The binder was designed against a bacterial ACT domain-containing protein, where it covered a surface made up of a glycine-containing loop, the start of the helix that follows, and a neighbouring β-strand. Hydrophobic side chains lie alongside several arginines in this region.

Target sequence: MRTIVLITPPDRPGTLAEIAEKLGESMINISNIDVVDDHIHGIVRIIAEPHDEALRLLTEAGFQAVSDDLITIRIEDVPGGLAKIASRFTEPGINIRSLRFARRDNGWATVLLSTDDDARAQELLREFLVFPNG

Starting minibinder, 67 residues: SMKEKILEKLKEYYKKEGFSDEEIDEIIKDQEKKMENPEYEYFVLINLFIFIVEVAGDKDMTFEFPN

Structure prediction before any mutation:
């Protein structure tokens, strides 16, 4: 069952209700919600079916919503921080397929990436994973 | 394309650093020539992307290399 990762604005009770309302307008039920809580609360993981329809609706409603096919990491937003991540892939020969900054706040960055070997990439980035158990 | 966006941001960086248009064109052509070799294209692009994000400070970019 694939999940959707939402990068949401600073924590407000209405944000979760707004997500549920938007999906409910198209009769899509949210079967699970997992909030990554660090007070600022930019990241929510949900399960909703059908996955692609839910992803489309949330994106059209203005949420930053992505499939969990992306590796989600949190790193210090400092010079060399991104280079440190990329350098872990050089010796194993792993190529980054996509990478973007999803959120930057208080000297930290949430980065979304995919590679040509995500299983190994996740192991190499274990200490940075937002969702370490998958 | 992402390649075009990377090269445009590189031009913007060097312009802010005081390089002439002629110098910038030569730098860009050198990068384009390196990327003509498929064996090096990924490494040129990811290194330019990291440079733009970390040195030029433009973190609104997305890296994509779908092959």
């Amino acid at each position: 069952m694939r999940t959707i990762v939402l990068i949401t604005p600073p924590d407000r009770p209405g944000t979760l209700a707004e997500i549920a309302e938007k999906l409910g307008e198209s009769m899509i039920n949210i079967s699970n919600i997992d909030v990554v809580d660090d007070h600022i609360h930019g990241i929510v993981r949900i399960i909703a079916e059908p996955h692609d329809e839910a992803l489309r609706l949330l994106t059209e409603a203005g949420f930053q919503a992505v499939s969990d096919d992306l590796i989600t990491i949190r790193i210090e937003d400092v010079p060399g921080g991104l280079a440190k991540i990329a350098s872990r892939f050089t010796e194993p020969g792993i190529n980054i397929r996509s990478l973007r900054f999803a959120r930057r706040d208080n000297g930290w960055a949430t980065v979304l990436l995919s590679t040509d070997d995500d299983a190994r990439a996740q192991e190499l980035l274990r200490e940075f994973l937002v969702f370490p158990n998958g | 394309s992402m390649k075009e966006k990377i090269l445009e941001k590189l031009k913007e960086y060097y312009k802010k650093e005081g390089f002439s248009d002629e110098e910038i064109d030569e730098i860009i052509k050198d990068q384009e020539k390196k990327m003509e070799n498929p064996e090096y294209e990924y490494f040129v692009l990811i290194n330019l992307f990291i440079f733009i994000v970390e040195v030029a400070g433009d973190k609104d970019m997305t890296f994509e290399f779908p092959n």

On the target, the site comprised the loop from Asp77 to Gly80, the helical residues Gly81, Leu82, Ala83 and Ala86, the loop from Ile94 to Ile96, and the strand residues Arg97 to Phe101 and Arg104. Each variant was built from and compared with the best design up to that point, called the parent. All structures and all changes in binding were computed, and none was checked by experiment.

## Variant 1: Y42N

Y42N replaced an aromatic residue in the binder's third helix with a small amide. The starting design could not be placed reliably on the target, so Tyr42 had no assignable partners. Predicted binding was weaker. The variant's placement was also uncertain, leaving no structural explanation.

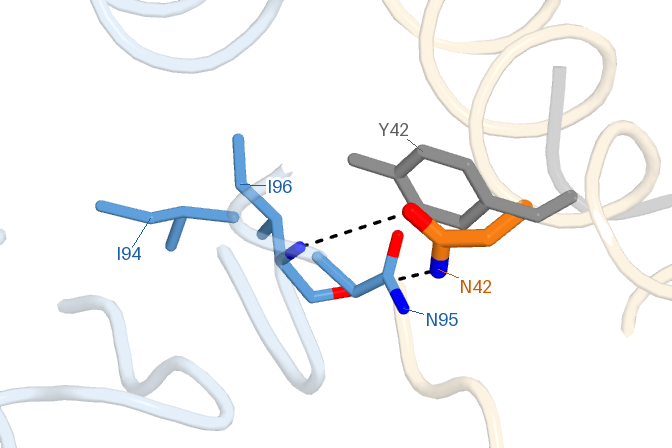
Y42N near target Ile94, Asn95 and Ile96, with the old side chain in gray, the new one in orange and target residues in blue. Throughout, dashed lines are the polar contacts of just the one model drawn; the description keeps to bonds found in a majority of the models.

## Variant 2: V53T

V53T exchanged a methyl group for a hydroxyl at binder Val53, a third-helix residue whose contacts were undefined. Predicted affinity was essentially unchanged, and the substitution was not kept. Thr53 only grazed target Leu82, which suggested that the polar group added little.

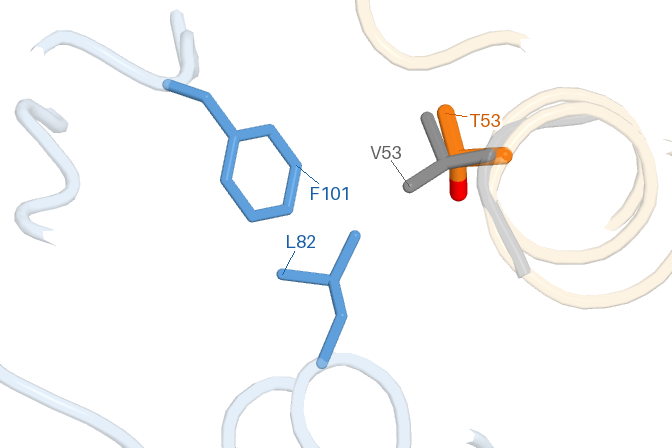
V53T beside target Leu82 and Phe101.

## Variant 3: I50S and K59G

I50S put a small polar residue in the third helix, and K59G removed a side chain from the following loop. Neither original residue had established contacts. The pair lowered predicted affinity. No dependable binding mode emerged, and the loss could not be assigned to either substitution.

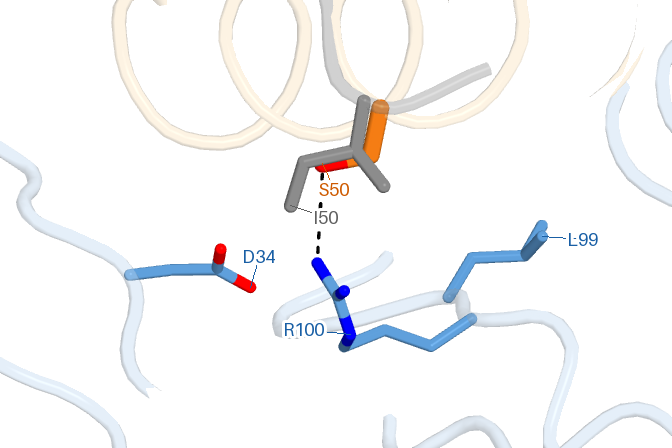
I50S with target Asp34, Leu99 and Arg100, the parent superimposed on the variant's pose.

## Variant 4: K59N and F63I

K59N removed a charge from the binder's loop, while F63I replaced an aromatic ring in its strand with a branched aliphatic group. The partners of Lys59 and Phe63 were unknown. Binding was predicted to be weaker, and the complex remained too uncertain to show why.

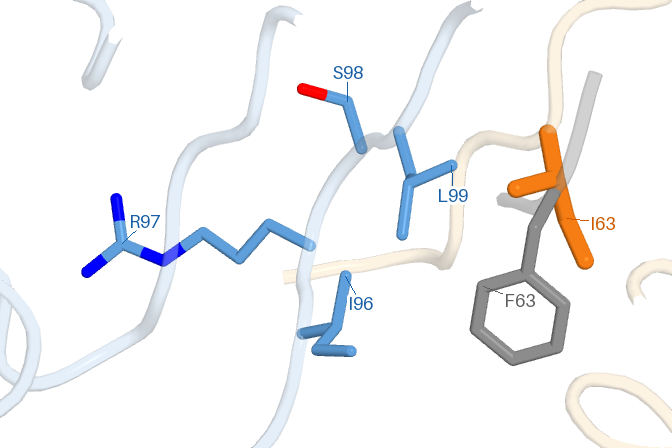
F63I alongside target Ile96, Arg97, Ser98 and Leu99.

## Variant 5: F63Q

Binder Phe63, still without defined contacts, was changed alone to a polar residue by F63Q. This variant had lower predicted affinity and no settled position on the target. The loss of a hydrophobic side chain may have mattered, but there were no contacts to support that reading.

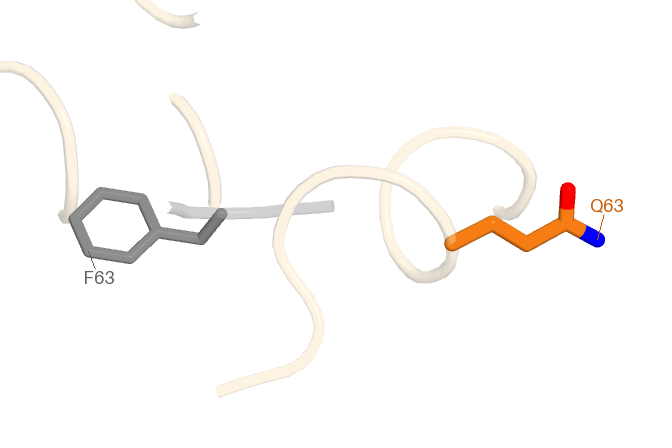
F63Q with the parent superimposed on the variant's pose and no target residue near enough to draw.

## Variant 6: K59Y and F65Y

K59Y and F65Y placed tyrosines in the loop and strand of the starting design, at positions with unresolved contacts. Predicted binding was far stronger, and this variant became the parent.

The complex was now well defined. Binder Tyr59 lay against target Phe101 and Arg104, and the backbone of binder Tyr65 hydrogen-bonded to that of target Arg97. An aromatic ring can pack against both a phenyl ring and a flat guanidinium group, which plausibly suited position 59. The backbone bond did not explain a preference for tyrosine at 65, and this variant could not separate the two contributions.

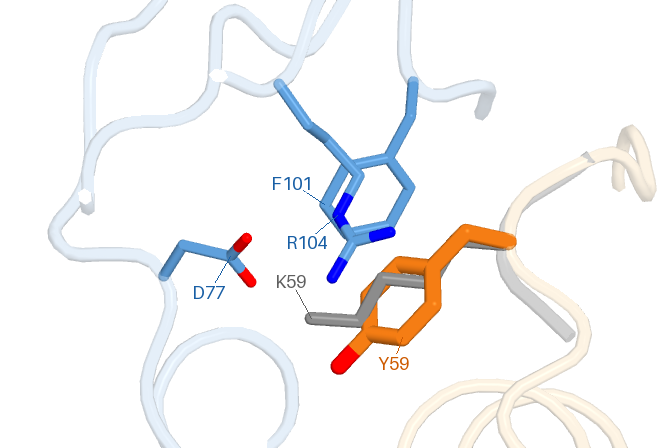
K59Y among target Asp77, Phe101 and Arg104.

## Variant 7: E54D

E54D shortened an acidic side chain in the third helix. Binder Glu54 had hydrogen-bonded to the backbone of target Gly80, Gly81, Leu82 and Ala83 and rested against Gly80 and Leu82. Predicted affinity was lower.

Asp54 kept these contacts except the bond to Gly81, while binder Tyr59 gained a hydrogen bond to target Asp77. The first turn of a helix exposes backbone NH groups that attract a carboxylate, and the longer glutamate probably capped this turn more completely.

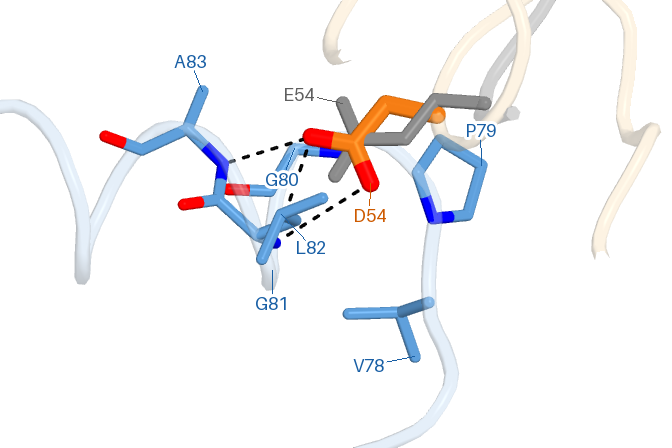
E54D at the target segment from Val78 to Ala83.

## Variant 8: Y42T

In the parent, binder Tyr42 lay against target Asn95 and Ile96 and hydrogen-bonded to the Ile96 backbone. Y42T, which retained a hydroxyl on a much shorter side chain, made predicted binding far weaker. The binder could no longer be positioned with confidence. Threonine presumably lacked both the ring's packing surface and the reach to bond with this target loop.

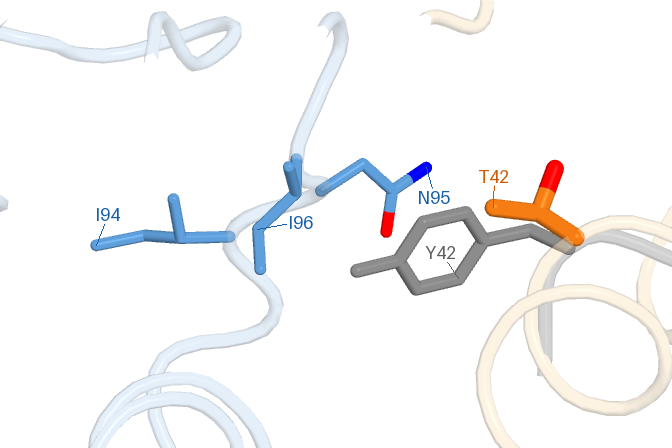
Y42T near target Ile94, Asn95 and Ile96, the variant superimposed on the parent's pose.

## Variant 9: T62V

T62V replaced the hydroxyl of binder Thr62, a loop residue touching target Arg100, with a methyl group. Predicted affinity was higher, and the substitution was carried forward. Val62 contacted the same arginine. A fully nonpolar side chain may have better suited the arginine's aliphatic stem, although no new contact accounted for the gain.

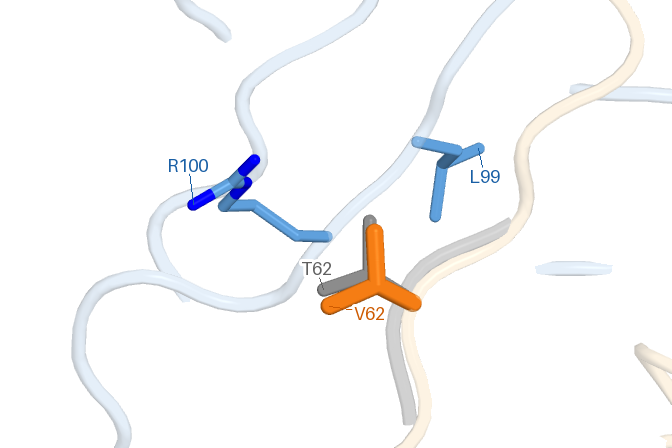
T62V next to target Leu99 and Arg100.

## Variant 10: I50L and P66I

I50L altered the branching of binder Ile50, which sat against target Leu82 and Ala83. P66I replaced a proline near the binder's C-terminus that only brushed target Arg97. Together they gave much weaker predicted binding, with no reliable placement. Leucine may have fitted the target helix poorly, or losing proline may have loosened the binder's tail, but the two effects could not be distinguished.

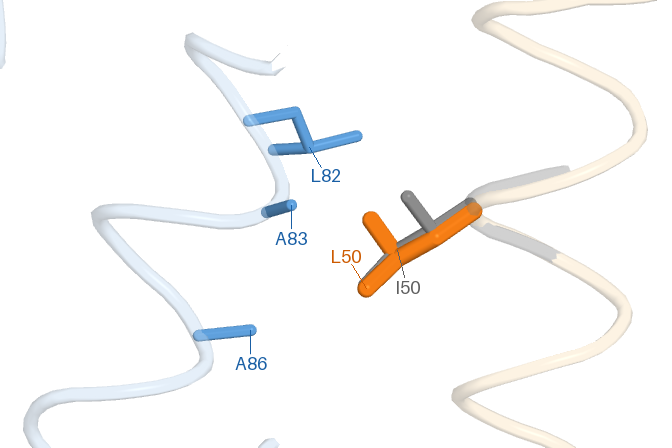
I50L with target Leu82, Ala83 and Ala86, the variant superimposed on the parent's pose.

## Variant 11: F63I

F63I was now made alone, in a parent where binder Phe63 packed against target Ile96 and shared a backbone hydrogen bond with target Leu99. Predicted affinity was far lower, and the binding mode became uncertain. Isoleucine is hydrophobic and generally favors strands, so the size and flat shape of the ring were probably what this position needed.

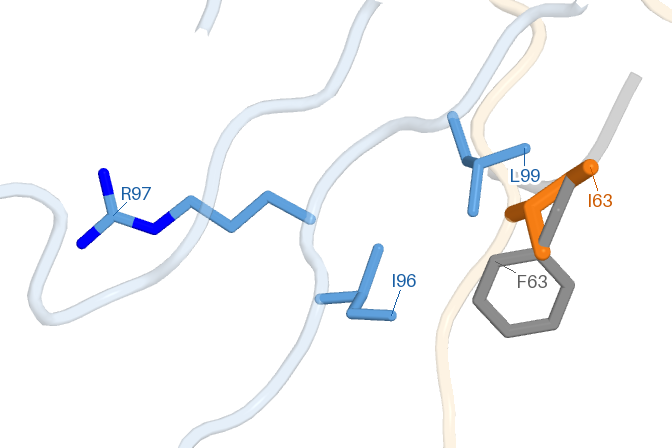
F63I beside target Ile96, Arg97 and Leu99.

## Variant 12: Y59K

Y59K restored the original lysine in place of the binder ring that contacted target Phe101 and Arg104. The reversion weakened predicted binding.

Lys59 formed a salt bridge with target Asp77 and still touched Arg104, but it lost Phe101 and brought its positive charge close to the arginine's. The salt bridge apparently did not repay the lost packing and the repulsion. This supported a role for K59Y in the gain of variant 6.

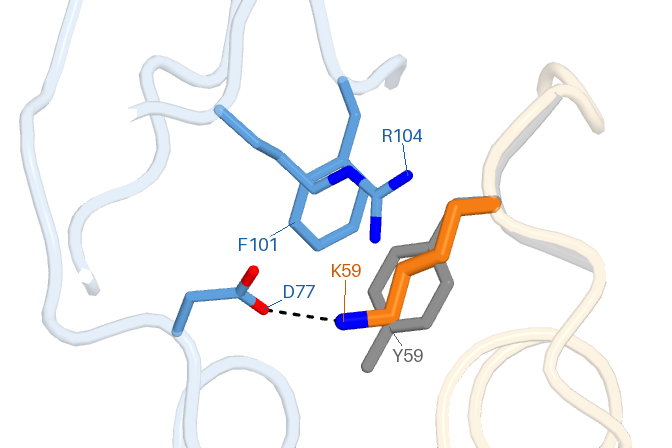
Y59K among target Asp77, Phe101 and Arg104.

## Variant 13: Y59F

Y59F removed only the hydroxyl from binder Tyr59, keeping the ring that met target Phe101 and Arg104. Predicted binding stayed about the same, and the parent retained tyrosine. Phe59 preserved both contacts, suggesting that the ring supplied most of the benefit here.

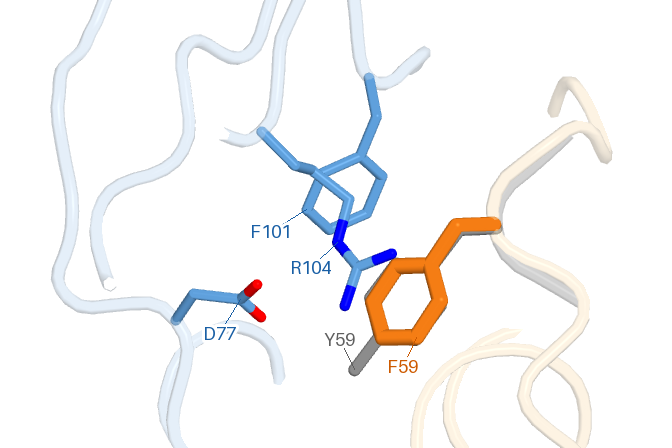
Y59F with target Asp77, Phe101 and Arg104.

## Variant 14: Q31H and V62T

Q31H changed a second-helix residue with no persistent target contact, and V62T reverted the binder valine that touched target Arg100. There was no appreciable change in predicted affinity, and neither substitution was adopted.

His31 formed no lasting contact, while Thr62 still met Arg100. Given variant 9, the reversion alone should have been unfavorable. Either histidine compensated indirectly or the advantage of valine was not robust; the contacts did not settle which.

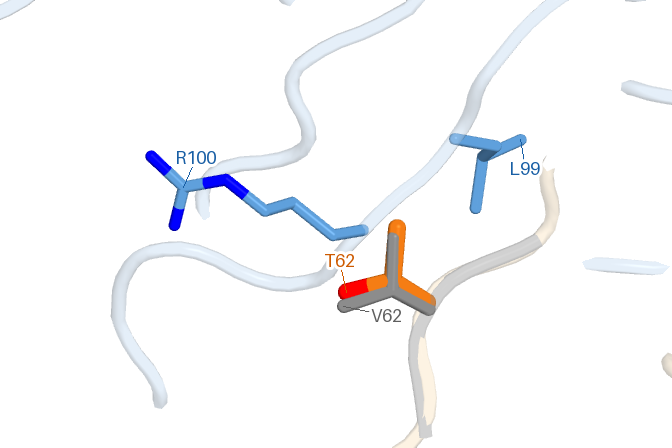
V62T next to target Leu99 and Arg100.

## Variant 15: E64Y and Y65W

E64Y and Y65W enlarged adjacent residues of the binder's strand. Glu64 had lightly touched target Arg97, Ser98 and Arg100, and Tyr65 had paired with Arg97 through the backbone. Binding was predicted to be far weaker.

Trp65 kept the backbone bond and added packing against Arg97, while Tyr64 skimmed Arg97 and Ser98. Elsewhere, binder Tyr42 lost its packing with target Ile96, and binder Val53 lost target Leu82. The bulkier pair may have shifted the binder off these hydrophobic contacts, and removing an acid near arginines may also have been costly. Neither substitution was tested alone.

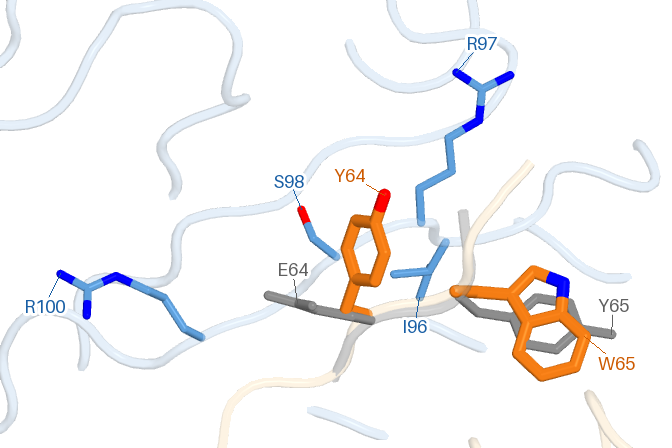
E64Y and Y65W along target Ile96, Arg97, Ser98 and Arg100.

## Variant 16: I50Q

I50Q introduced an amide where binder Ile50 contacted target Leu82 and Ala83. The result was a much lower predicted affinity and no trustworthy model of the complex. These nonpolar target side chains offer an amide no hydrogen-bonding partner, so the position most likely needed a hydrophobic residue.

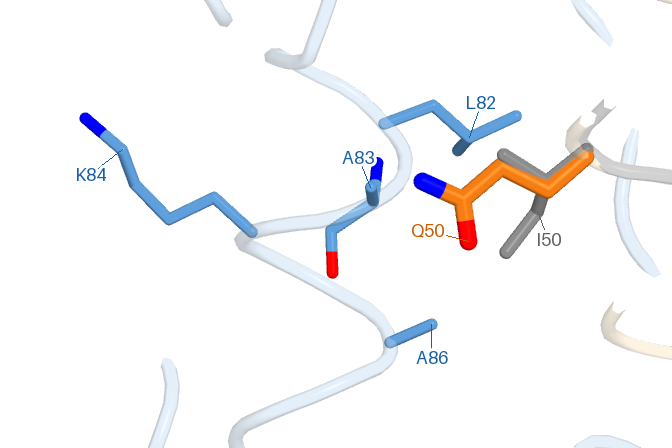
I50Q with target Leu82, Ala83, Lys84 and Ala86, the variant superimposed on the parent's pose.

## Variant 17: Y42F and Y59K

Y42F removed the hydroxyl of binder Tyr42, which had bonded to the target Ile96 backbone, and Y59K replaced the ring lying against target Phe101 and Arg104. Predicted binding was far weaker, and the binder's position became indeterminate.

Y59K alone had caused a smaller loss in the same parent and had left the complex defined. The additional loss therefore pointed to the Tyr42 hydrogen bond, at least when lysine occupied position 59.

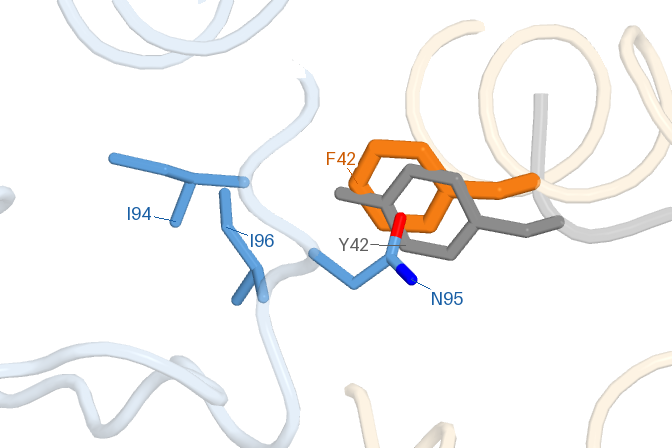
Y42F near target Ile94, Asn95 and Ile96.

## Variant 18: F43E

F43E put an acid in place of binder Phe43, a third-helix residue with no consistent target contact. Predicted affinity was higher, and the variant became the parent. Glu43 did not engage the target consistently either, so contacts did not explain the gain. Glutamate may simply have suited the binder's helix surface better than a hydrophobic ring.

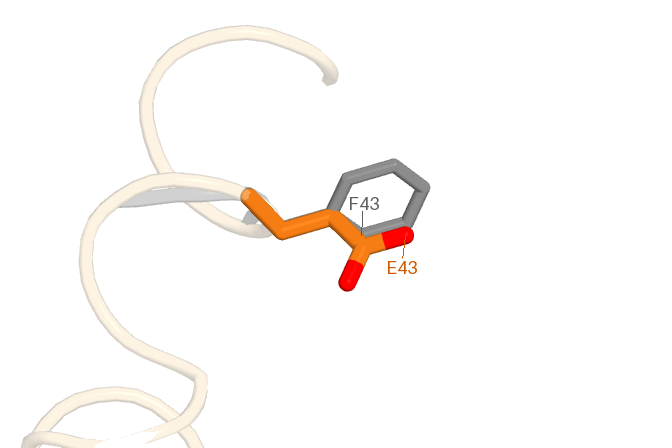
F43E, with no target residue near enough to draw.

## Final design and interface preferences

Variant 18 was the best design overall. It carried F43E, K59Y, T62V and F65Y, had a confidently modelled interface, and was predicted to bind far more strongly than the starting design.

Final sequence: SMKEKILEKLKEYYKKEGFSDEEIDEIIKDQEKKMENPEYEYEVLINLFIFIVEVAGDYDMVFEYPN

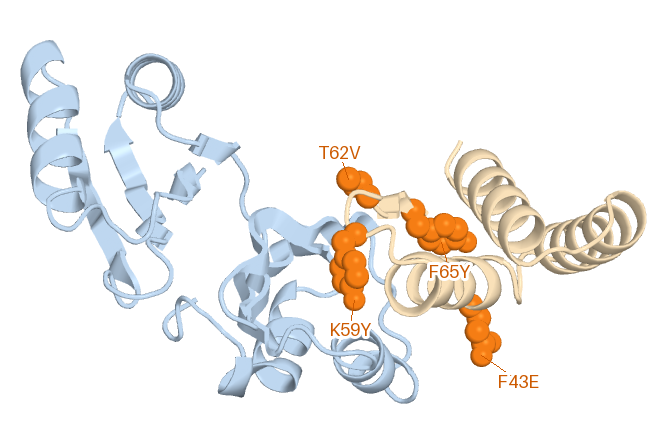
The final complex, with the target in pale blue, the binder in pale orange and side chains that differ from the start as orange spheres.

The predictions favored a binder that engaged both the start of the target helix and the neighbouring strand. At the helix, they favored glutamate at binder position 54 to cap the exposed backbone, and hydrophobic Ile50 against target Leu82 and Ala83. Binder Phe49, which was never varied, bridged target Leu82 and Leu99. Binder Val53, varied only before the complex was well defined, bridged target Leu82 and Phe101.

Along the strand, binder Phe63 and Tyr65 paired through the backbone with target Leu99 and Arg97, and an aromatic ring was preferred at 63 against target Ile96. Binder position 42 appeared to need both the ring and the hydroxyl of tyrosine, whereas either tyrosine or phenylalanine served at 59 against target Phe101 and Arg104. Valine at binder position 62 had mixed support, and glutamate was favored at 43 without a direct contact.

The predictions argued against shortening binder residues 42 or 54, making 50 polar, removing the ring at 63, placing lysine at 59 beside target Arg104, or enlarging 64 and 65 together.